Side-chain changes in a minibinder against a Vulcanisaeta KaiB domain-containing protein

The starting design is a 63-residue minibinder that lays a strand and a helix against its target, a KaiB domain-containing protein from Vulcanisaeta, possibly shown here as a single domain.

Target: MAKIMIIITSKWDYLKDQLDALCTQVLKAGINCEIKSYDEPEAMKFIIRYGINNGMVRIPQIYIIDNDKVRQVKYRVTNDLKLVIDDFNNPNQ

Starting design: MLIFRFNIDDLPDQGIHRFTVIITDGDKRLSRIYRTPYVEDEDEKYDATLEVLRDAARKFNAL

Computed backbone of the complex, before any changes:
């Protein structure tokens, strides 16, 4: 089963273009990618199961699903509003 | 950044689950309380939670 990246965003996410670019990048690497809005049923089900931290949900959220195992991809945003994914910059993952 | 916080109080003596939901995105803010019938079945509780959070999201999106 191929790995799948799930990106959960919102309509007004200022990172939208960079998240779209990430999805394109992982598709070229052979990883399927889906972008969902947080208010869609499938995305909300995912958030309830995996995306709550001490009663709090922050959007966007990025996950990789591999053989039914779900891993959250940590990211940060720089002062000039660039998305940086440290785990992805290490290709051994 | 969109953030939502929620808490579920299980109140079987009152026959309800009480959800407190707060959604913020910059200056926009929504705060709502939902009361659903108390259920012991985890699948039914999950469905109720999903309906509550989706309703709060729809109302927040309409602000």
């Amino acid at each position: 089963m191929a790995k799948i990246m799930i990106i959960i965003t919102s309509k007004w996410d200022y990172l939208k273009d960079q998240l779209d670019a990430l999805c394109t990048q992982v598709l070229k690497a052979g990883i399927n990618c889906e972008i969902k809005s947080y208010d869609e049923p499938e995305a909300m089900k995912f958030i309830i199961r995996y995306g709550i931290n001490n009663g709090m949900v922050r959007i966007p959220q990025i996950y990789i699903i591999d053989n039914d195992k779900v891993r959250q991809v940590k990211y940060r945003v720089t002062n000039d509003l660039k998305l940086v994914i440290d785990d992805f910059n290490n290709p051994n993952q | 950044m969109l953030i939502f916080r929620f808490n579920i109080d299980d109140l079987p003596d009152q026959g309800i689950h009480r959800f407190t939901v707060i959604i913020t995105d910059g200056d926009k803010r929504l705060s709502r309380i939902y009361r659903t019938p108390y259920v012991e079945d985890e699948d039914e509780k999950y469905d109720a939670t999903l309906e509550v959070l989706r309703d709060a999201a729809r109302k927040f999106n309409a602000l």

All structures here are predictions, and each binding outcome is computed from the modelled interface rather than measured.

Along the binder's opening loop and first strand, Leu2, Phe4 and Phe6 form backbone hydrogen bonds with target Ile59, Val57 and Gly55, respectively. On the binder's helix, Tyr46, Leu50, Leu53 and Arg54 cover a helical patch made of target Pro41, Met44, Lys45 and Ile48. Farther along, binder Ala57 rests on target Tyr38, and binder Asn61 hydrogen-bonds to target Tyr38 and Asp39. Each trial changes the best binder so far, called the parent sequence, and is compared with it.

1. Changing Ala57 to Trp reduces predicted binding. The alanine sits against target Tyr38, whereas the variant cannot be placed reliably on the target. A likely reason is that a large indole ring does not fit where a methyl group did.

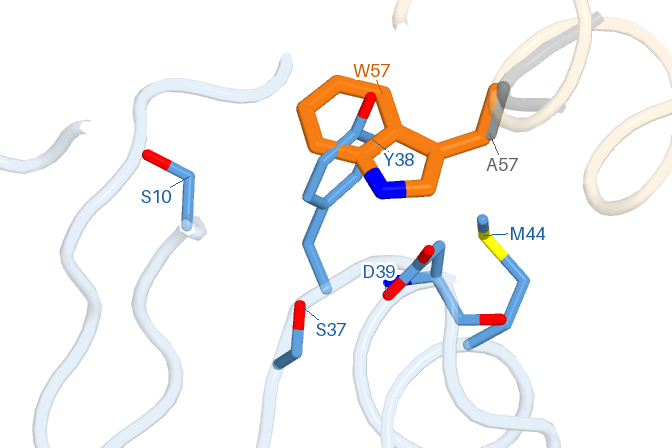
Ala57 to Trp, overlaid on the parent's pose near target Tyr38, Asp39 and Met44, with the old side chain gray, the new one orange and target residues blue. Only one of the repeated predictions is pictured each time, with dashes for its possible hydrogen bonds; the discussion ignores those that don't recur across predictions.

2. Phe4 to His also reduces predicted binding. The phenylalanine lies against target Ile47 and Val57, but with histidine the binder's position becomes uncertain. This nonpolar surface probably offers a polar ring little in return for leaving water.

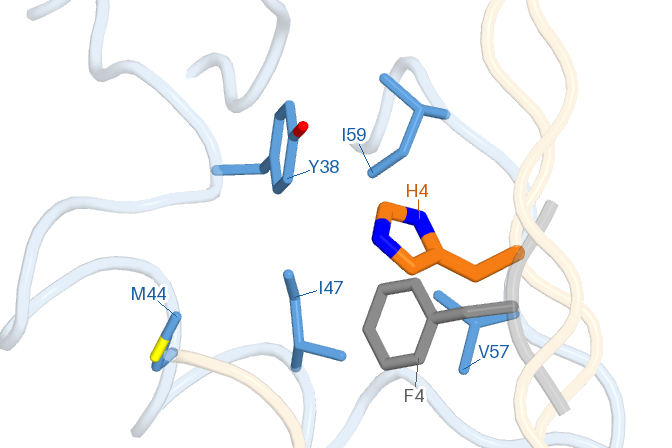
Phe4 to His, with target Met44, Ile47 and Val57.

3. With Lys28 to Leu, predicted binding is unchanged. Neither side chain keeps a lasting hold on the target from this site in the third strand. Binder Phe4 shifts from target Ile47 to Met44 without evident benefit, and the parent sequence stays.

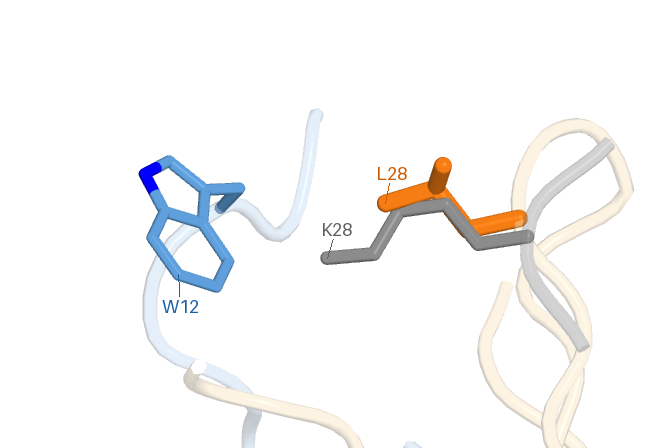
Lys28 to Leu, with target Trp12.

4. Phe4 to Met greatly improves predicted binding. Methionine keeps the backbone hydrogen bond and packing with target Val57, and meets target Met44 in place of Ile47. New hydrogen bonds also link binder Arg54 to the backbone of target Asp39, and the backbone of binder Ala57 to target Tyr38. A flexible, nonpolar chain may settle here better than either ring, letting the helix seat too. Met4 enters the parent sequence.

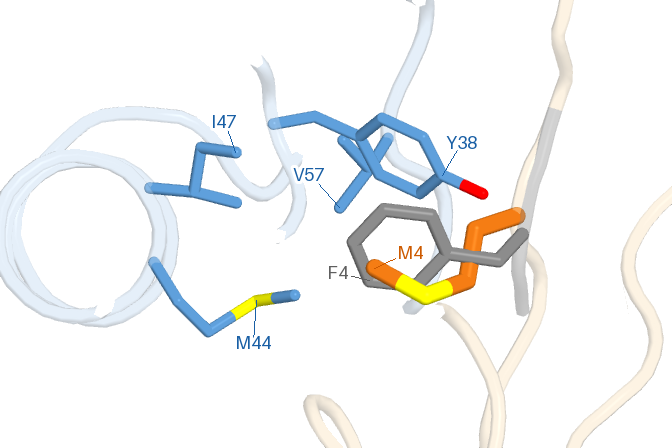
Phe4 to Met, among target Tyr38, Met44, Ile47 and Val57.

5. Together, Tyr46 to Ile and Leu50 to Trp reduce predicted binding. Isoleucine only grazes target Ile48, on which the tyrosine rested. Tryptophan keeps the leucine's contacts with target Met44, Lys45 and Ile48, and also reaches target Pro41, hydrogen-bonding to its backbone. Added contacts are thus no guarantee of a gain, although the loss cannot be assigned to either change.

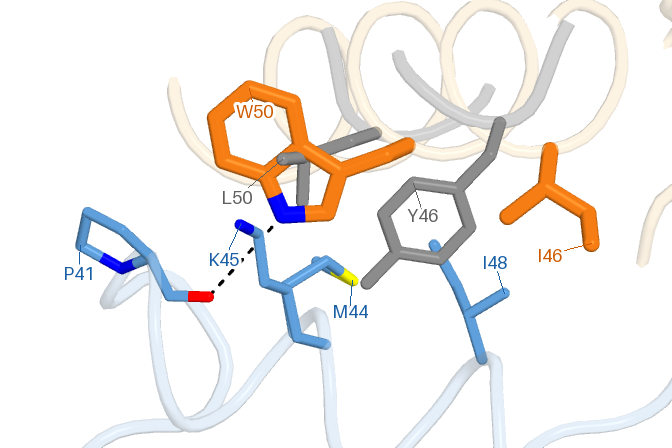
Tyr46 to Ile and Leu50 to Trp, facing target Pro41, Met44, Lys45 and Ile48.

6. Arg5 to Asn leaves predicted binding unchanged. Both residues lean on target Met56, which suggests that this strand position needs neither arginine's length nor its positive charge. The parent sequence keeps Arg5.

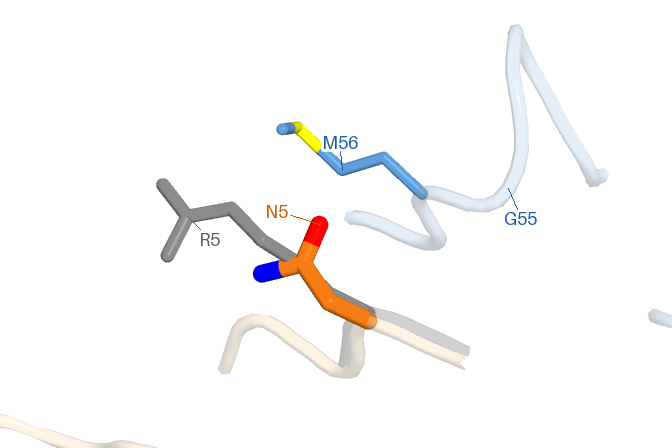
Arg5 to Asn, beside target Gly55 and Met56.

7. After the change of Met1 to Phe, predicted binding is reduced. Methionine only brushes target Tyr14, Arg58, Ile59 and Tyr75, while phenylalanine settles against target Pro60, Tyr75 and Val77. These firmer contacts do not explain the loss.

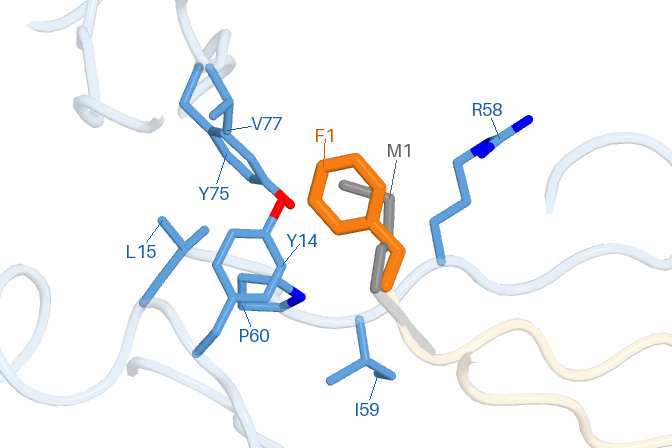
Met1 to Phe, near target Tyr14, Arg58, Pro60, Tyr75 and Val77.

8. Combining Ala57 to Tyr with Asn61 to Thr greatly reduces predicted binding. In the parent, both positions engage target Tyr38 and Asp39, and the asparagine also touches target Trp12. The variant has no dependable bound arrangement. Crowding at binder position 57 would agree with trial 1, but loss of the asparagine's hydrogen bonds could also contribute.

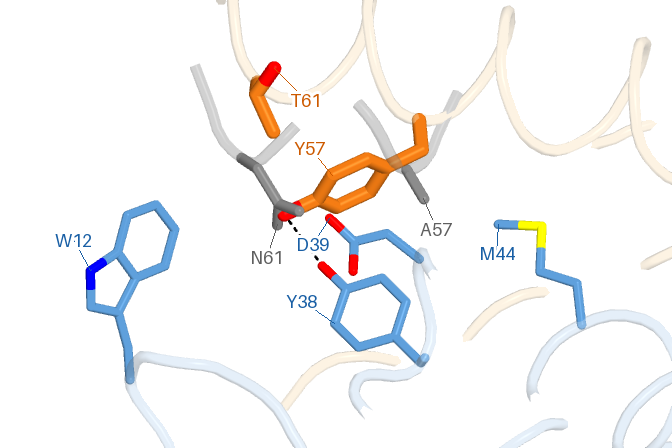
Ala57 to Tyr and Asn61 to Thr, with target Trp12, Tyr38 and Asp39.

9. Leu2 to Phe, paired with Ile3 to Gly, reduces predicted binding. Phenylalanine still contacts target Ser10, Tyr38 and Ile59 but lacks the backbone hydrogen bond to the last, and glycine gives up the contact with target Met56. Among other shifts, binder Met4 leaves target Met44, and binder Arg54 leaves target Asp39 and Pro41. A bulkier ring or a more flexible backbone might unsettle the strand pairing; this trial cannot separate them.

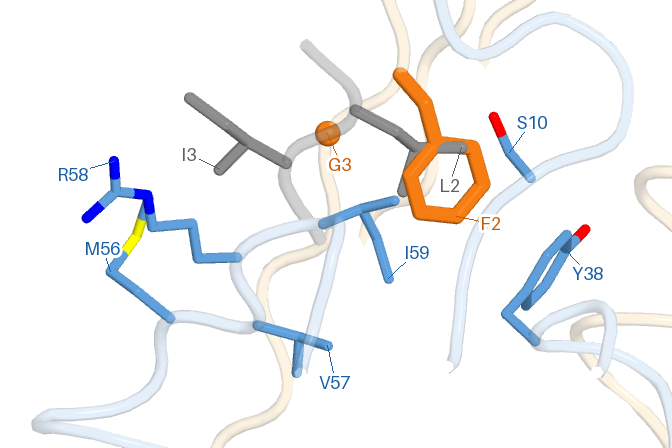
Leu2 to Phe and Ile3 to Gly, with target Ser10, Tyr38, Met56 and Ile59.

10. With Phe6 to Leu, predicted binding is improved. The backbone hydrogen bond to target Gly55 remains, although packing on target Ile52 disappears. On the binder's helix, Tyr46 gains a hydrogen bond to the backbone of target Lys45, and binder Thr49 meets target Ile48, while binder Ala57 loses its bond to target Tyr38. The smaller side chain may allow a better seating overall. Leu6 is carried forward.

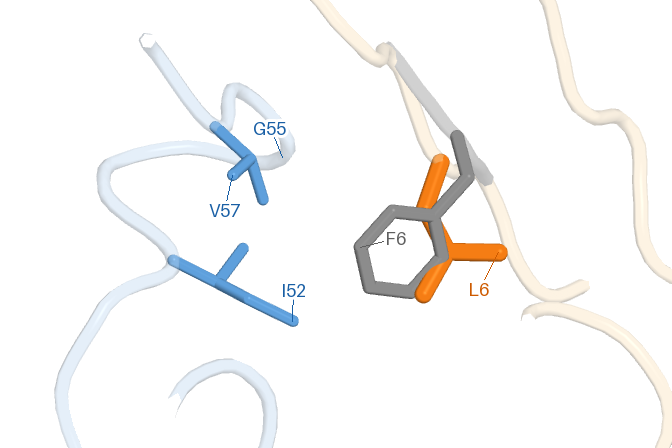
Phe6 to Leu, near target Ile52, Gly55 and Val57.

11. Changing Arg5 to Asp reduces predicted binding. Either residue makes only glancing contact with target Gly55 and Met56, and binder Met4 gains contact with target Tyr38, so the contacts give no clear cause. Since similarly sized asparagine was tolerated in an earlier parent, the negative charge may be responsible.

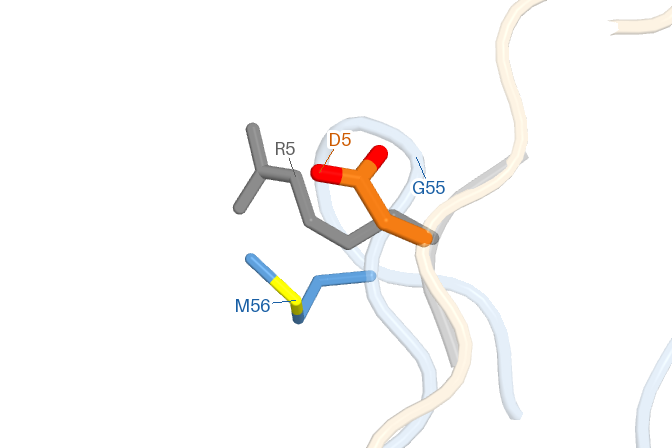
Arg5 to Asp, beside target Gly55 and Met56.

12. Leu6 to Ser likewise reduces predicted binding. The backbone bond to target Gly55 survives, and the binder's helix even adds interactions with target Lys11, Trp12 and Tyr38, leaving the loss unexplained by contacts. Taken with trial 10, it suggests that a medium-sized nonpolar side chain suits this position better than a large ring or a small polar group.

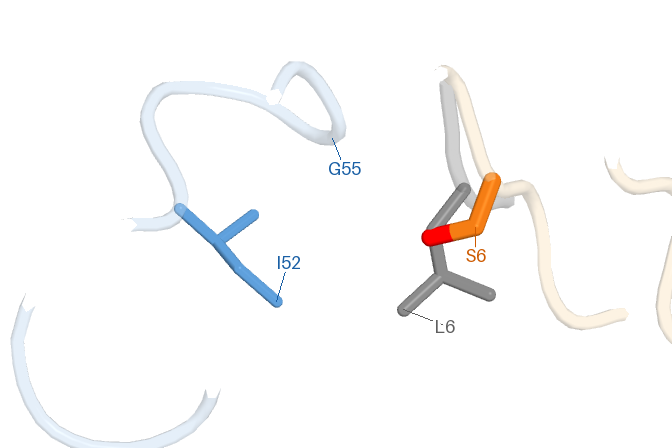
Leu6 to Ser, near target Ile52 and Gly55.

13. For Asn61 to Asp, predicted binding is unchanged. Aspartate keeps the packing and hydrogen bond with target Tyr38, but loses the bond to target Asp39 and brings a like charge close to it. Binder Ala57 regains its backbone bond to target Tyr38, perhaps offsetting that cost. The parent sequence stays as it is.

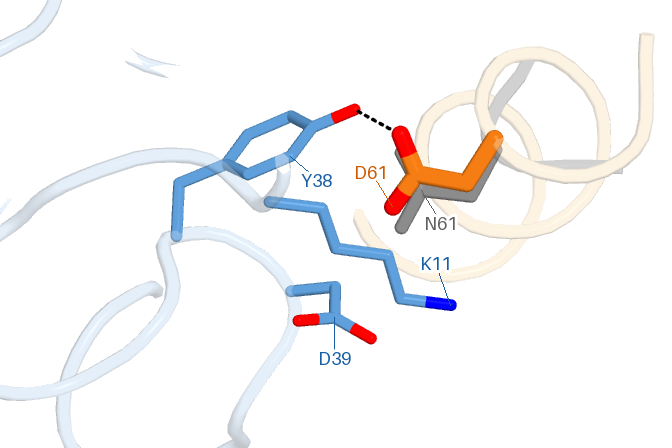
Asn61 to Asp, with target Lys11, Tyr38 and Asp39.

14. Arg54 to Leu together with Asn61 to Asp improves predicted binding. Leucine covers target Pro41 and Met44 as arginine did, the aspartate behaves as before, and binder Leu2 loses touch with target Ser10. Because the aspartate alone made no clear difference, the gain probably comes from leucine, by itself or in combination. Its uncharged side chain plausibly suits those nonpolar partners better. Both changes join the parent sequence.

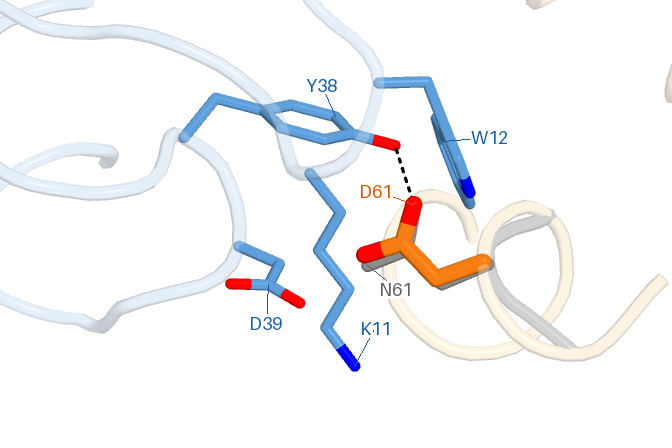
The Asn61 to Asp change of this pair, with target Lys11, Trp12, Tyr38 and Asp39.

15. Tyr46 to Phe leaves predicted binding unchanged. Removing the hydroxyl removes the hydrogen bond to the backbone of target Lys45, but the ring still lies on target Lys45 and Ile48 and now also meets target Arg49. Ring packing appears sufficient here. The tyrosine is retained.

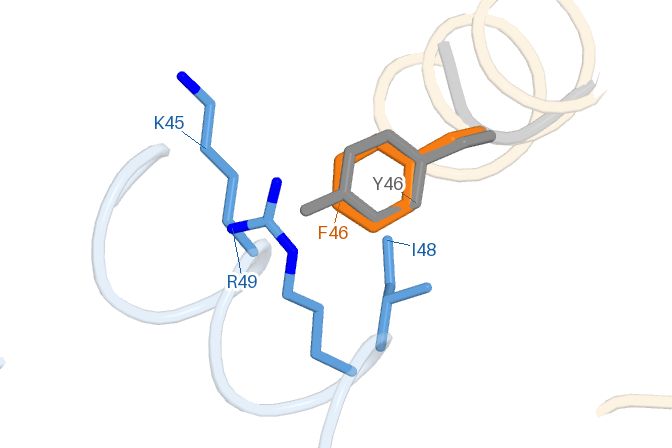
Tyr46 to Phe, against target Lys45, Ile48 and Arg49.

16. With Ile3 to Gln, predicted binding is again unchanged. Packing on target Met56 gives way to packing and a hydrogen bond with target Arg58, apparently an even exchange. The parent sequence keeps the isoleucine.

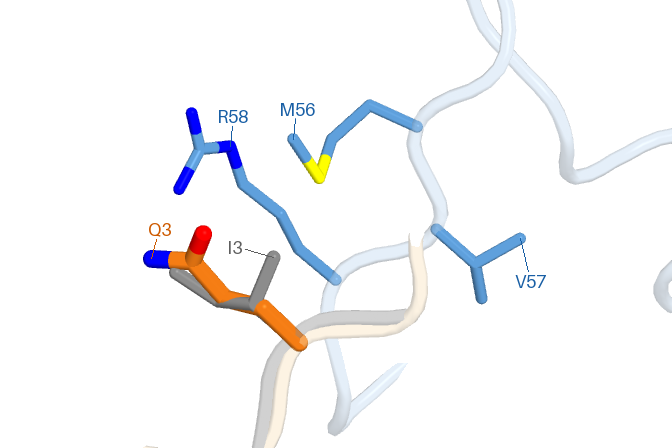
Ile3 to Gln, beside target Met56, Val57 and Arg58.

17. His17 to Leu makes no appreciable difference to predicted binding. Neither residue consistently reaches the target from this site in the second strand, and the change is not kept.

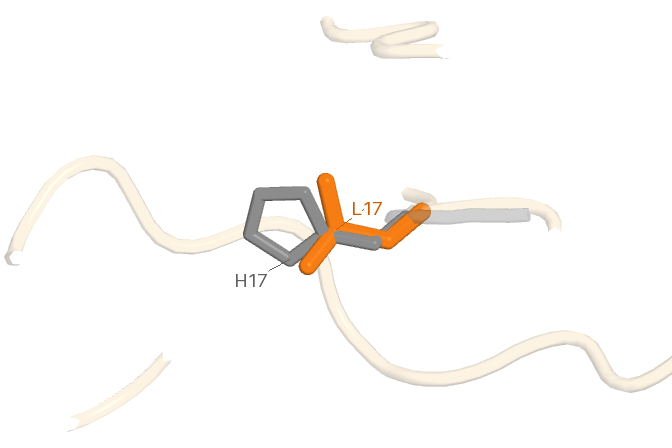
His17 to Leu, with no target residue near enough to draw.

The highest-ranked design is that of trial 14, which carries Phe4 to Met, Phe6 to Leu, Arg54 to Leu and Asn61 to Asp. Its predicted binding is greatly improved over the start, and its interface is modelled with confidence.

Final design: MLIMRLNIDDLPDQGIHRFTVIITDGDKRLSRIYRTPYVEDEDEKYDATLEVLLDAARKFDAL

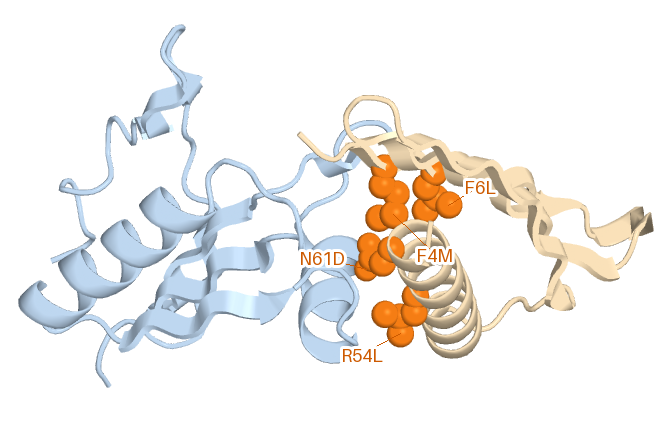
The whole final complex, with the target pale blue, the binder pale orange and the side chains that differ from the start as orange spheres.

Against this target, the predictions favor a binder whose positions 2, 4 and 6 pair through the backbone with target Ile59, Val57 and Gly55 and carry nonpolar side chains without rings. Methionine at binder position 4 gives the largest gain, and leucine is preferred at position 6. Position 3 accepts isoleucine or glutamine, and position 5 arginine or asparagine.

On the binder's helix, the favored pattern is an aromatic ring at position 46 and leucines at 50, 53 and 54, covering target Pro41, Met44, Lys45 and Ile48, although binder Leu53 was never varied. Next to target Tyr38, binder position 57 does best as a small alanine, while 61 can hydrogen-bond as asparagine or aspartate. The predictions argue against bulk at binder position 57, polar side chains at 4 and 6, aspartate at 5 and phenylalanine at 1, and against combining Phe2 with Gly3 or Ile46 with Trp50.